The target is an SMI1/KNR4 family protein from Pseudomonadota.

Target sequence: MAKFELYAAEQLPQGFEFPAEIKDFAATGKHPDLGPWWFIDANSRAGKLAYSARQHDGRNLIPFAKVDDGRGDVACFDGDDLSGDPKVLMLVLDDSGRSYSFTNFSQWKAAALKDAAN

Starting binder sequence: SSPAERTFRYLIRELDEAAAEARRGGGRAAVEYSFLLRMVRFLLRKQGPEAARRLEEHVEEIRRQ

Folding the sequences together gives this model.
């Protein structure tokens, strides 16, 4: 099973906390099959560039997953949400103008599981 | 050189390295290259249309390799 790293504390907004479930997925490498969604390893090329992309979006985004089904969307936590169960805001990389979000990680995961079933 | 030009060169280097890995490894590496290209396109569109055009010319050169 492939563990992955989340962004380090010095890369995160003060007071931001990842949801416990994604921390467990990262530490253990055990999670449901969410294909076409892939969790982002912060130390990968994709993780480093996604972090850079947040600087140009205007929202305080913390990337955590990417989709590999032609959309190319990036799931991000809202770095301004300090509740410990942050909103998920989508970074849409194409010129489509699409914008969407999820109440929290669980709601994003439910949508990702639906994508995986199809 | 300007900060924008340094950023452009850095992104192109990352793309070239990922493309080289994709040519040697295929499969997963090709998927990573495709996603990385989407990220680089996003970033360079923010710099402006000239950077975007330069990127697409370079991507075409990669495709010929």
């Amino acid at each position: 099973m492939a563990k992955f790293e989340l962004y380090a504390a010095e890369q995160l907004p003060q007071g931001f906390e990842f949801p416990a479930e994604i921390k467990d997925f990262a530490a253990t490498g055990k999670h449901p099959d969410l294909g076409p969604w892939w969790f982002i390893d912060a130390n990968s090329r994709a993780g480093k560039l996604a972090y850079s992309a947040r600087q140009h979006d205007g929202r305080n985004l913390i990337p955590f997953a990417k989709v590999d089904d032609g959309r190319g969307d990036v799931a991000c936590f809202d770095g301004d949400d300090l509740s410990g169960d942050p909103k998920v805001l989508m970074l849409v990389l194409d010129d489509s103008g699409r914008s969407y979000s999820f109440t929290n990680f669980s709601q994003w995961k439910a949508a990702a599981l639906k994508d995986a079933a199809n | 050189s300007s900060p924008a030009e340094r950023t452009f060169r850095y992104l192109i280097r990352e793309l070239d390295e990922a493309a080289a890995e994709a040519r040697r490894g295929g499969g997963r590496a090709a998927v990573e290259y495709s996603f990385l290209l989407r990220m680089v396109r996003f970033l360079l569109r923010k710099q402006g249309p000239e950077a975007a055009r330069r990127l697409e010319e370079h991507v075409e050169e990669i495709r010929r390799q």

Every structure and every effect on binding described here is a computational prediction, not a measurement.

The R28E+F42V mutant is predicted to be a far weaker binder than the starting design, which remains the incumbent. Both changes sit on the binder's second helix. Glu28 still lies against target Trp38, as the arginine does. Phe42, however, spans target Ala53, Leu91 and Leu93, whereas valine reaches only Leu93. Lost hydrophobic packing is a plausible cause, though the charge reversal may contribute.

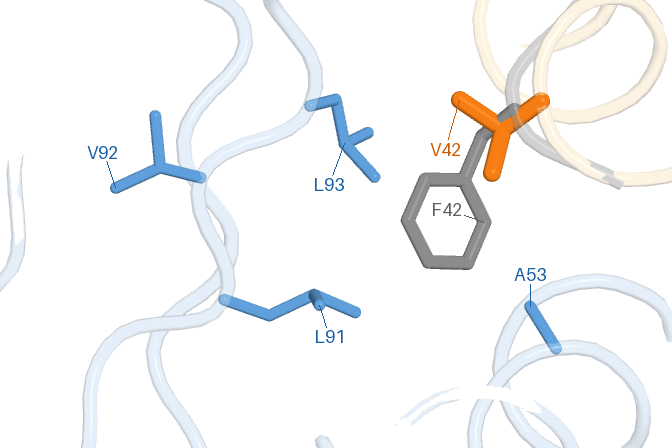
F42V, with the old side chain in gray, the new in orange, and target Ala53, Leu91, Val92 and Leu93 in blue. Dashes in these pictures mark polar contacts in a single prediction; the text follows the consensus of the predictions, so the two can differ.

E32P+M39Q+F42Y likely makes a much poorer binder than the incumbent. The mutant cannot be placed reliably on the target, so we have only the old contacts to go on. Binder Glu32 pairs with target Lys66, Met39 rests on target Leu49, Ala50 and Leu93, and Phe42 covers the adjoining patch. A proline in the helix and polar groups on that greasy surface could each do harm.

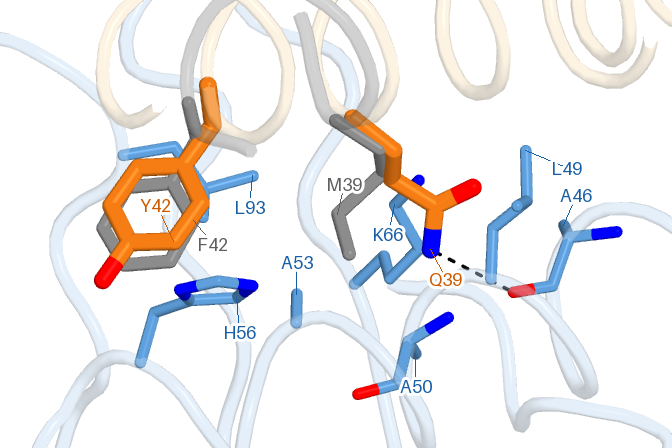
M39Q+F42Y among target Leu49, Ala50, Ala53 and Leu93.

Think of R38D as a predicted upgrade to binding, making it the new incumbent. Midway along helix 2, binder Arg38 hydrogen-bonds to the backbone of target Gly70. Aspartate instead lies against target Lys66 and forms a salt bridge with it, while binder Glu32 gives up its own bridge to that lysine. Replacing a positive charge with a negative one beside Lys66 probably explains the gain.

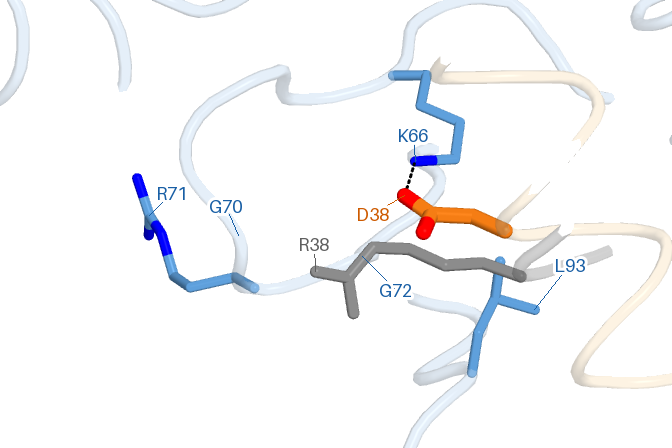
R38D beside target Lys66, Gly70 and Gly72.

For complex formation, the computed consequence of K46L is essentially nil, and the incumbent stays. Near the end of binder helix 2, either side chain leans on target His56, which suggests that this contact needs no positive charge.

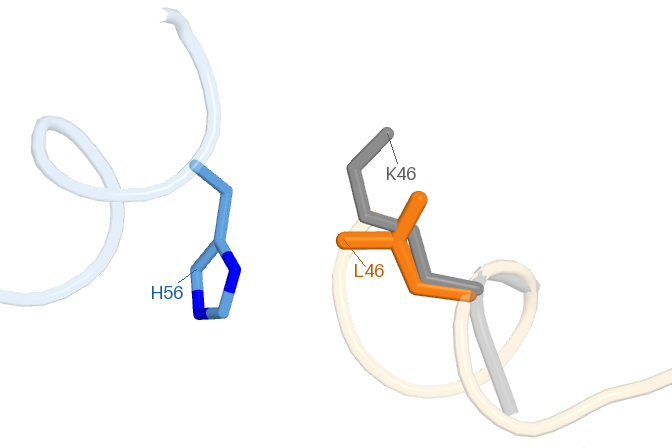
K46L next to target His56.

As a result of F42L+R45F, much of the predicted affinity is lost. In the incumbent, binder Phe42 touches target Leu93, and binder Arg45 hydrogen-bonds to the backbone of that same loop residue. Leucine offers less surface and phenylalanine cannot donate that bond, but the mutant has no dependable pose in which to check either explanation.

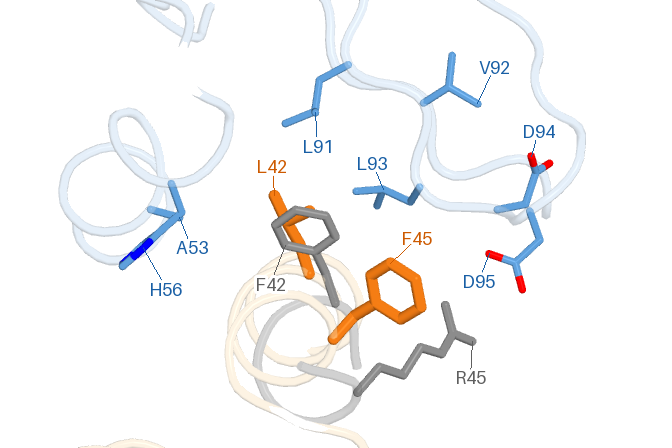
F42L+R45F near target Ala53, His56, Leu93 and Asp95.

With R28K+F35H, the modelled binder is about as tight as the incumbent, which is kept. Binder Arg28 lies on target Trp38 and hydrogen-bonds to the Phe39 backbone, while lysine only grazes target Trp38 and Ala2. Binder Phe35 sits against target Ala46 and Lys66, and histidine shifts to Trp38, Lys66 and Asp68. New hydrogen bonds from binder Glu32 to the target backbone may offset the losses.

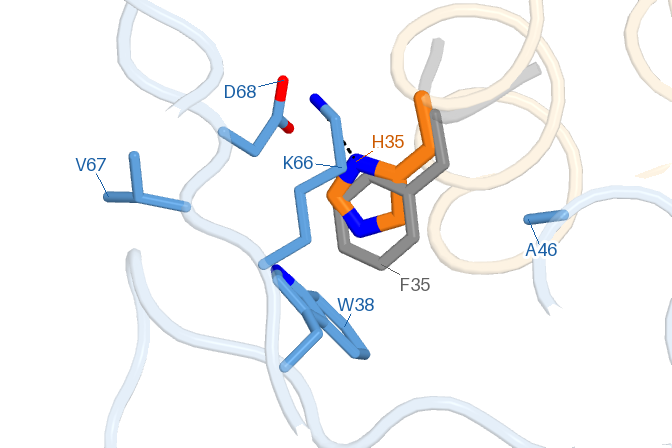
F35H among target Trp38, Ala46, Lys66 and Asp68.

The V31L+F35K mutant is expected to bind far more weakly than the incumbent. Early in binder helix 2, Leu31 keeps valine's contact with target Trp38 and adds Asp68. Lys35 leaves target Ala46 and touches only Lys66. Like charges side by side look the likelier problem, although neither change is tested alone.

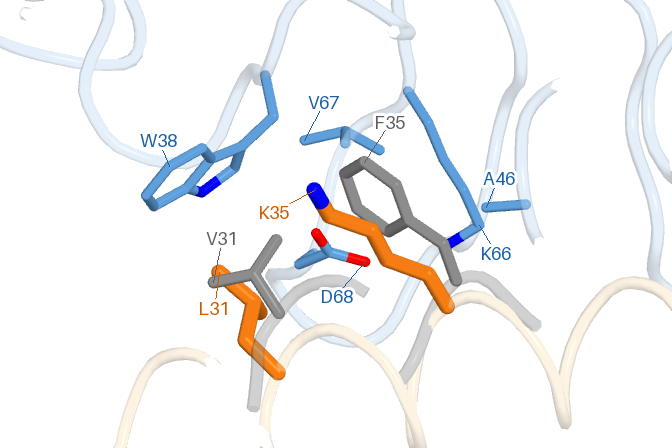
V31L+F35K with target Trp38, Ala46, Lys66 and Asp68.

Putting E32V+F35W into the binder likely leaves it far poorer than the incumbent. Binder Glu32 hydrogen-bonds to target Ser44, which valine cannot do. Trp35 keeps the phenylalanine's partners and extends to target Ile40, but binder Leu11 and Leu43 both come off target Leu49. The larger ring may be altering how the helices seat.

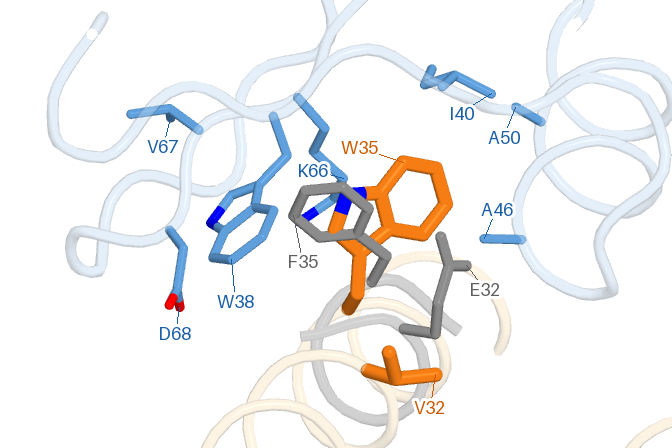
E32V+F35W near target Trp38, Ile40, Ala46 and Lys66.

Think of S34V+F35W as a downgrade in predicted binding. On binder helix 2, Val34 forfeits serine's hydrogen bond to target Asp68, while Trp35 adds target Trp38 and Ile40. Binder Leu36 parts from target Ala46, and binder Met39 from target Leu93. Both tryptophan mutants also remove a hydrogen bond, so we cannot blame bulk alone.

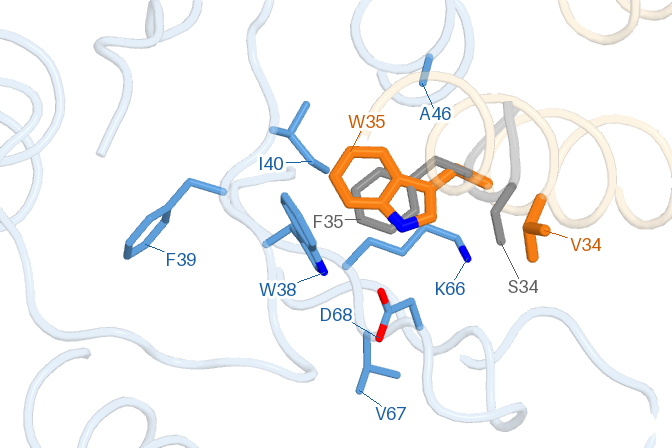
S34V+F35W beside target Trp38, Ile40, Lys66 and Asp68.

The computed consequence of E32P for complex formation is a loss. The hydrogen bond to target Ser44 goes, and the binder shifts: Pro32 meets target Trp38 and Asp68, while binder Arg28 leaves Trp38. Proline lacks a backbone amide hydrogen and may distort this turn of helix 2.

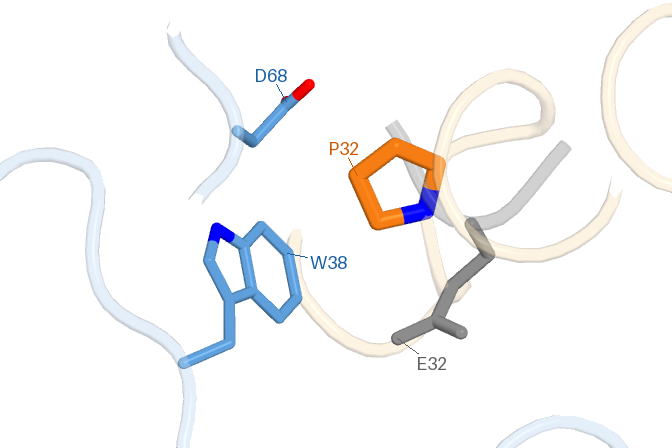
E32P with target Trp38 and Asp68, the old binder superimposed on the new pose.

As a result of A18L+D38N, predicted affinity falls sharply. On binder helix 1, Leu18 makes fuller contact with target Arg45 than alanine does. Neutral Asn38 loses the salt bridge to target Lys66 and merely brushes Gly72 and Leu93. Binder Glu32 picks up the lysine again, apparently without compensating. Taken with R38D, this points to the value of an acid at binder position 38.

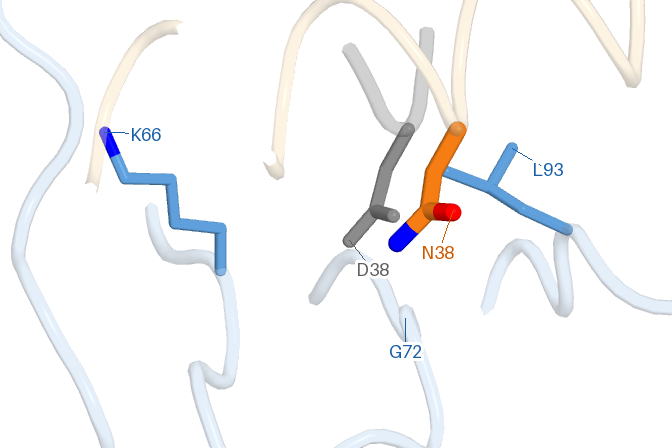
D38N near target Lys66, Gly72 and Leu93.

With F35M+I62L, the binder is predicted to be about as tight as the incumbent, and neither change is kept. Met35 contacts target Ala46 and Lys66 just as phenylalanine does, and position 62, on binder helix 3, has no lasting target contact either way. An aromatic ring seems dispensable at position 35.

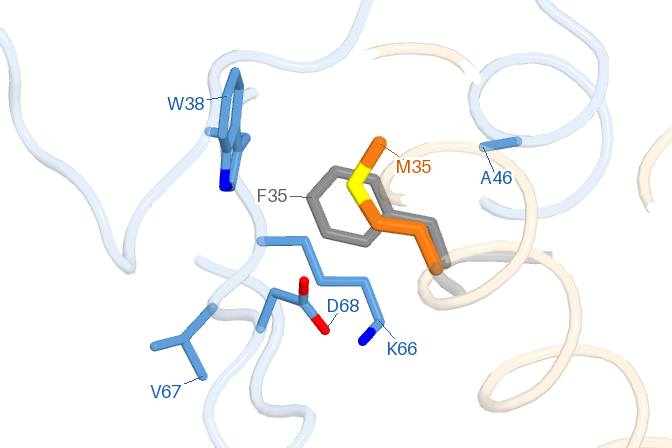
F35M among target Trp38, Ala46 and Lys66.

The E32D mutant is much the same as the incumbent in predicted binding and is not carried forward. The shorter acid loses the hydrogen bond to target Ser44 and only skims Ala46. That bond therefore seems to matter little, which favors a backbone explanation for the cost of proline here.

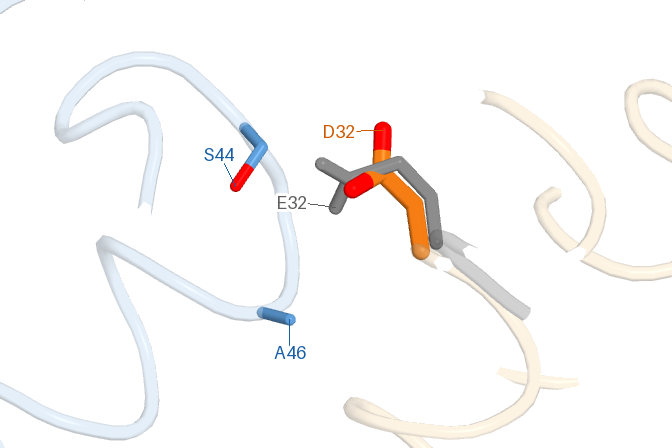
E32D beside target Ser44 and Ala46.

R28E+S34A+F35M likely gives a far poorer binder than the incumbent. No trustworthy pose emerges. The changes remove the binder side chains that hydrogen-bond to target Asp68 and the Phe39 backbone. Since Met35 is tolerated in another mutant, suspicion falls on Glu28, Ala34 or the combination.

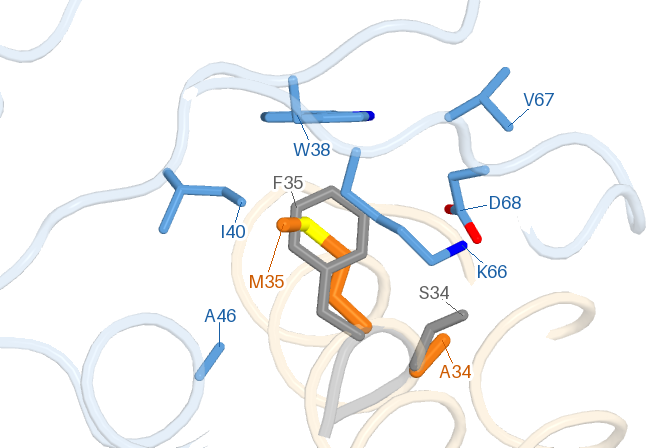
S34A+F35M near target Trp38, Ala46, Lys66 and Asp68.

Think of G27R+L36V as an upgrade in modelled binding, and both changes pass into the new incumbent. At the start of binder helix 2, Arg27 reaches target Trp38, where glycine offers no side chain. Val36 retains leucine's contacts with target Arg45 and Ala46 and adds Leu49, though binder Leu11 and Leu43 let go of that residue. Covering the tryptophan could help, as could a smaller side chain against the target helix, and this mutant does not separate the two.

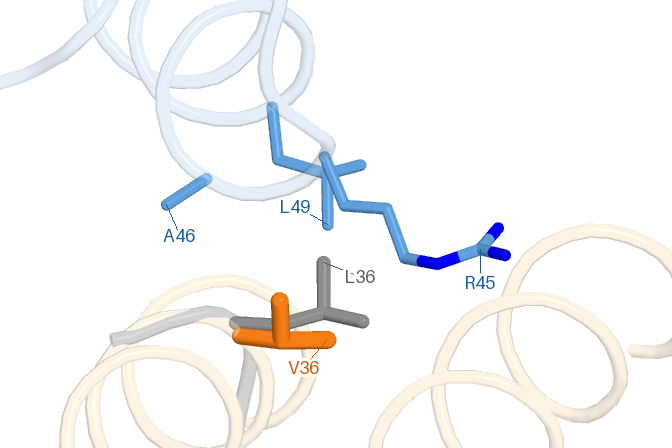
L36V against target Arg45, Ala46 and Leu49.

For E32K+F35P, the predicted consequence for complex formation is a large loss. In this incumbent, binder Glu32 hydrogen-bonds to the backbone of target Arg45 and Ala46, whereas lysine finds no stable partner. Pro35 drops the phenylalanine's contacts with target Ala46 and Val67, and binder Arg27 and Val31 lift off target Trp38. A proline disturbing the helix would fit, perhaps compounded by the reversed charge.

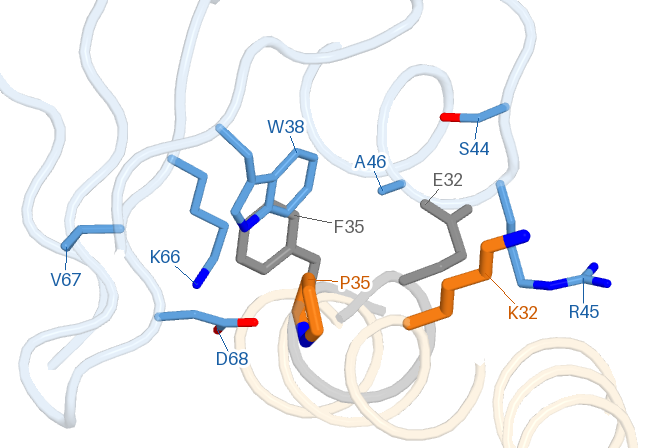
E32K+F35P with target Trp38, Arg45, Ala46 and Lys66.

As a result of E14L+F35E+V36W, computed affinity drops steeply. The model settles on no reliable complex, but the old contacts suggest reasons. Leucine cannot keep the salt bridge from Glu14, on binder helix 1, to target Arg45. Glu35 brings charge to a site that held a hydrophobic ring, and Trp36 may crowd the target helix where valine fits.

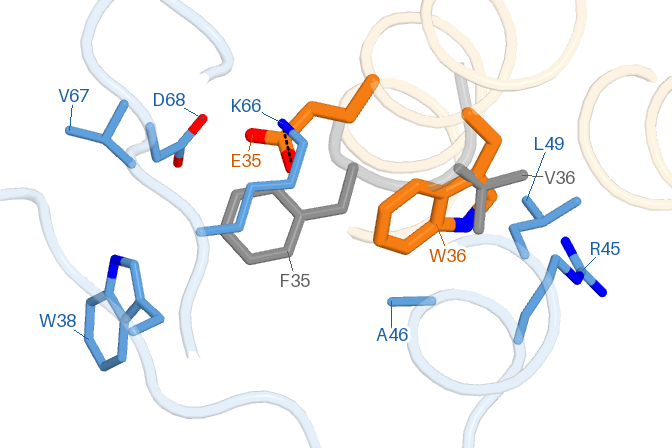
F35E+V36W near target Arg45, Ala46, Leu49 and Lys66.

With F35M+M39L+L43M, the binder is predicted to be tighter than the incumbent and replaces it. The changes lie on successive turns of helix 2. Met35 keeps target Trp38, Ala46 and Lys66 but releases Val67 and Asp68. Leu39 trades target Lys66 for Ala46 while holding Leu49, Ala50 and Leu93. Met43 adds target Leu49 to Ser52 and Ala53. A better hydrophobic fit along the target helix is a reasonable reading, with no single change taking the credit.

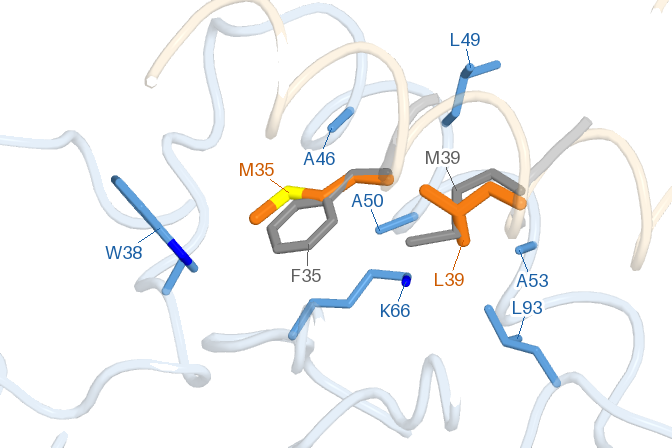
F35M+M39L among target Trp38, Ala46, Leu49, Ala50 and Leu93.

The M35Y+L39I+R45Y mutant is a weaker binder than the incumbent in the prediction. Tyr35 gains target Asp68 and a hydrogen bond to the Lys66 backbone. Against that, Ile39 no longer reaches target Leu93, Tyr45 loses the arginine's hydrogen bond to the Leu93 backbone, and binder Ser34 loses its bond to target Asp68. The looser hold on the Leu93 loop may outweigh what Tyr35 adds.

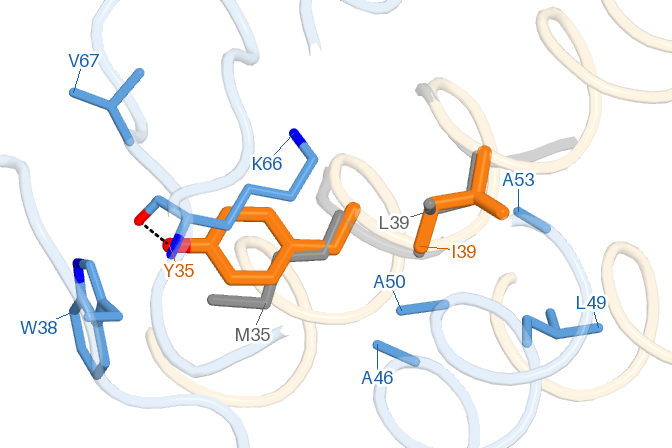
M35Y+L39I beside target Trp38, Ala46, Leu49 and Lys66.

The best design of the series carries G27R+F35M+L36V+R38D+M39L+L43M. It is predicted to bind far better than the start, and its interface is modelled with confidence.

Final binder sequence: SSPAERTFRYLIRELDEAAAEARRGGRRAAVEYSMVLDLVRFMLRKQGPEAARRLEEHVEEIRRQ

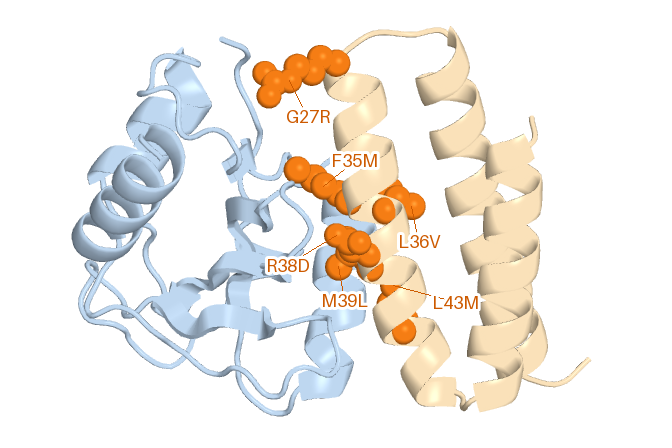
The final complex, with the target in pale blue, the binder in pale orange and the side chains that differ from the start as orange spheres.

The predictions favor a binder whose second helix lays a hydrophobic stripe along target Ala46, Leu49, Ala50 and Ala53 and over to Leu93. Binder Met35, Val36, Leu39, Phe42 and Met43 form that stripe. Position 35 appears to suit a moderately large, uncharged side chain such as methionine, phenylalanine or histidine. Phe42 is best retained, since every mutant replacing it fares far worse, although always with other changes present.

Around the stripe, the best-supported preference is binder Asp38 opposite target Lys66. The favored design also sets Arg27, Arg28 and Val31 on target Trp38, and hydrogen-bonds Ser34 to target Asp68 and binder Arg45 to the target Leu93 backbone. From helix 1, Glu14, Glu17 and Glu21 pair with target Arg45, though none is tested on its own. The binder tolerates aspartate at position 32 and leucine at 46.

The predictions argue against proline within helix 2. Less firmly, because the evidence comes from combined changes, they also disfavor a charge or tryptophan at binder position 35, an acid at 28, and the loss of either the hydroxyl at 34 or the negative charge at 38.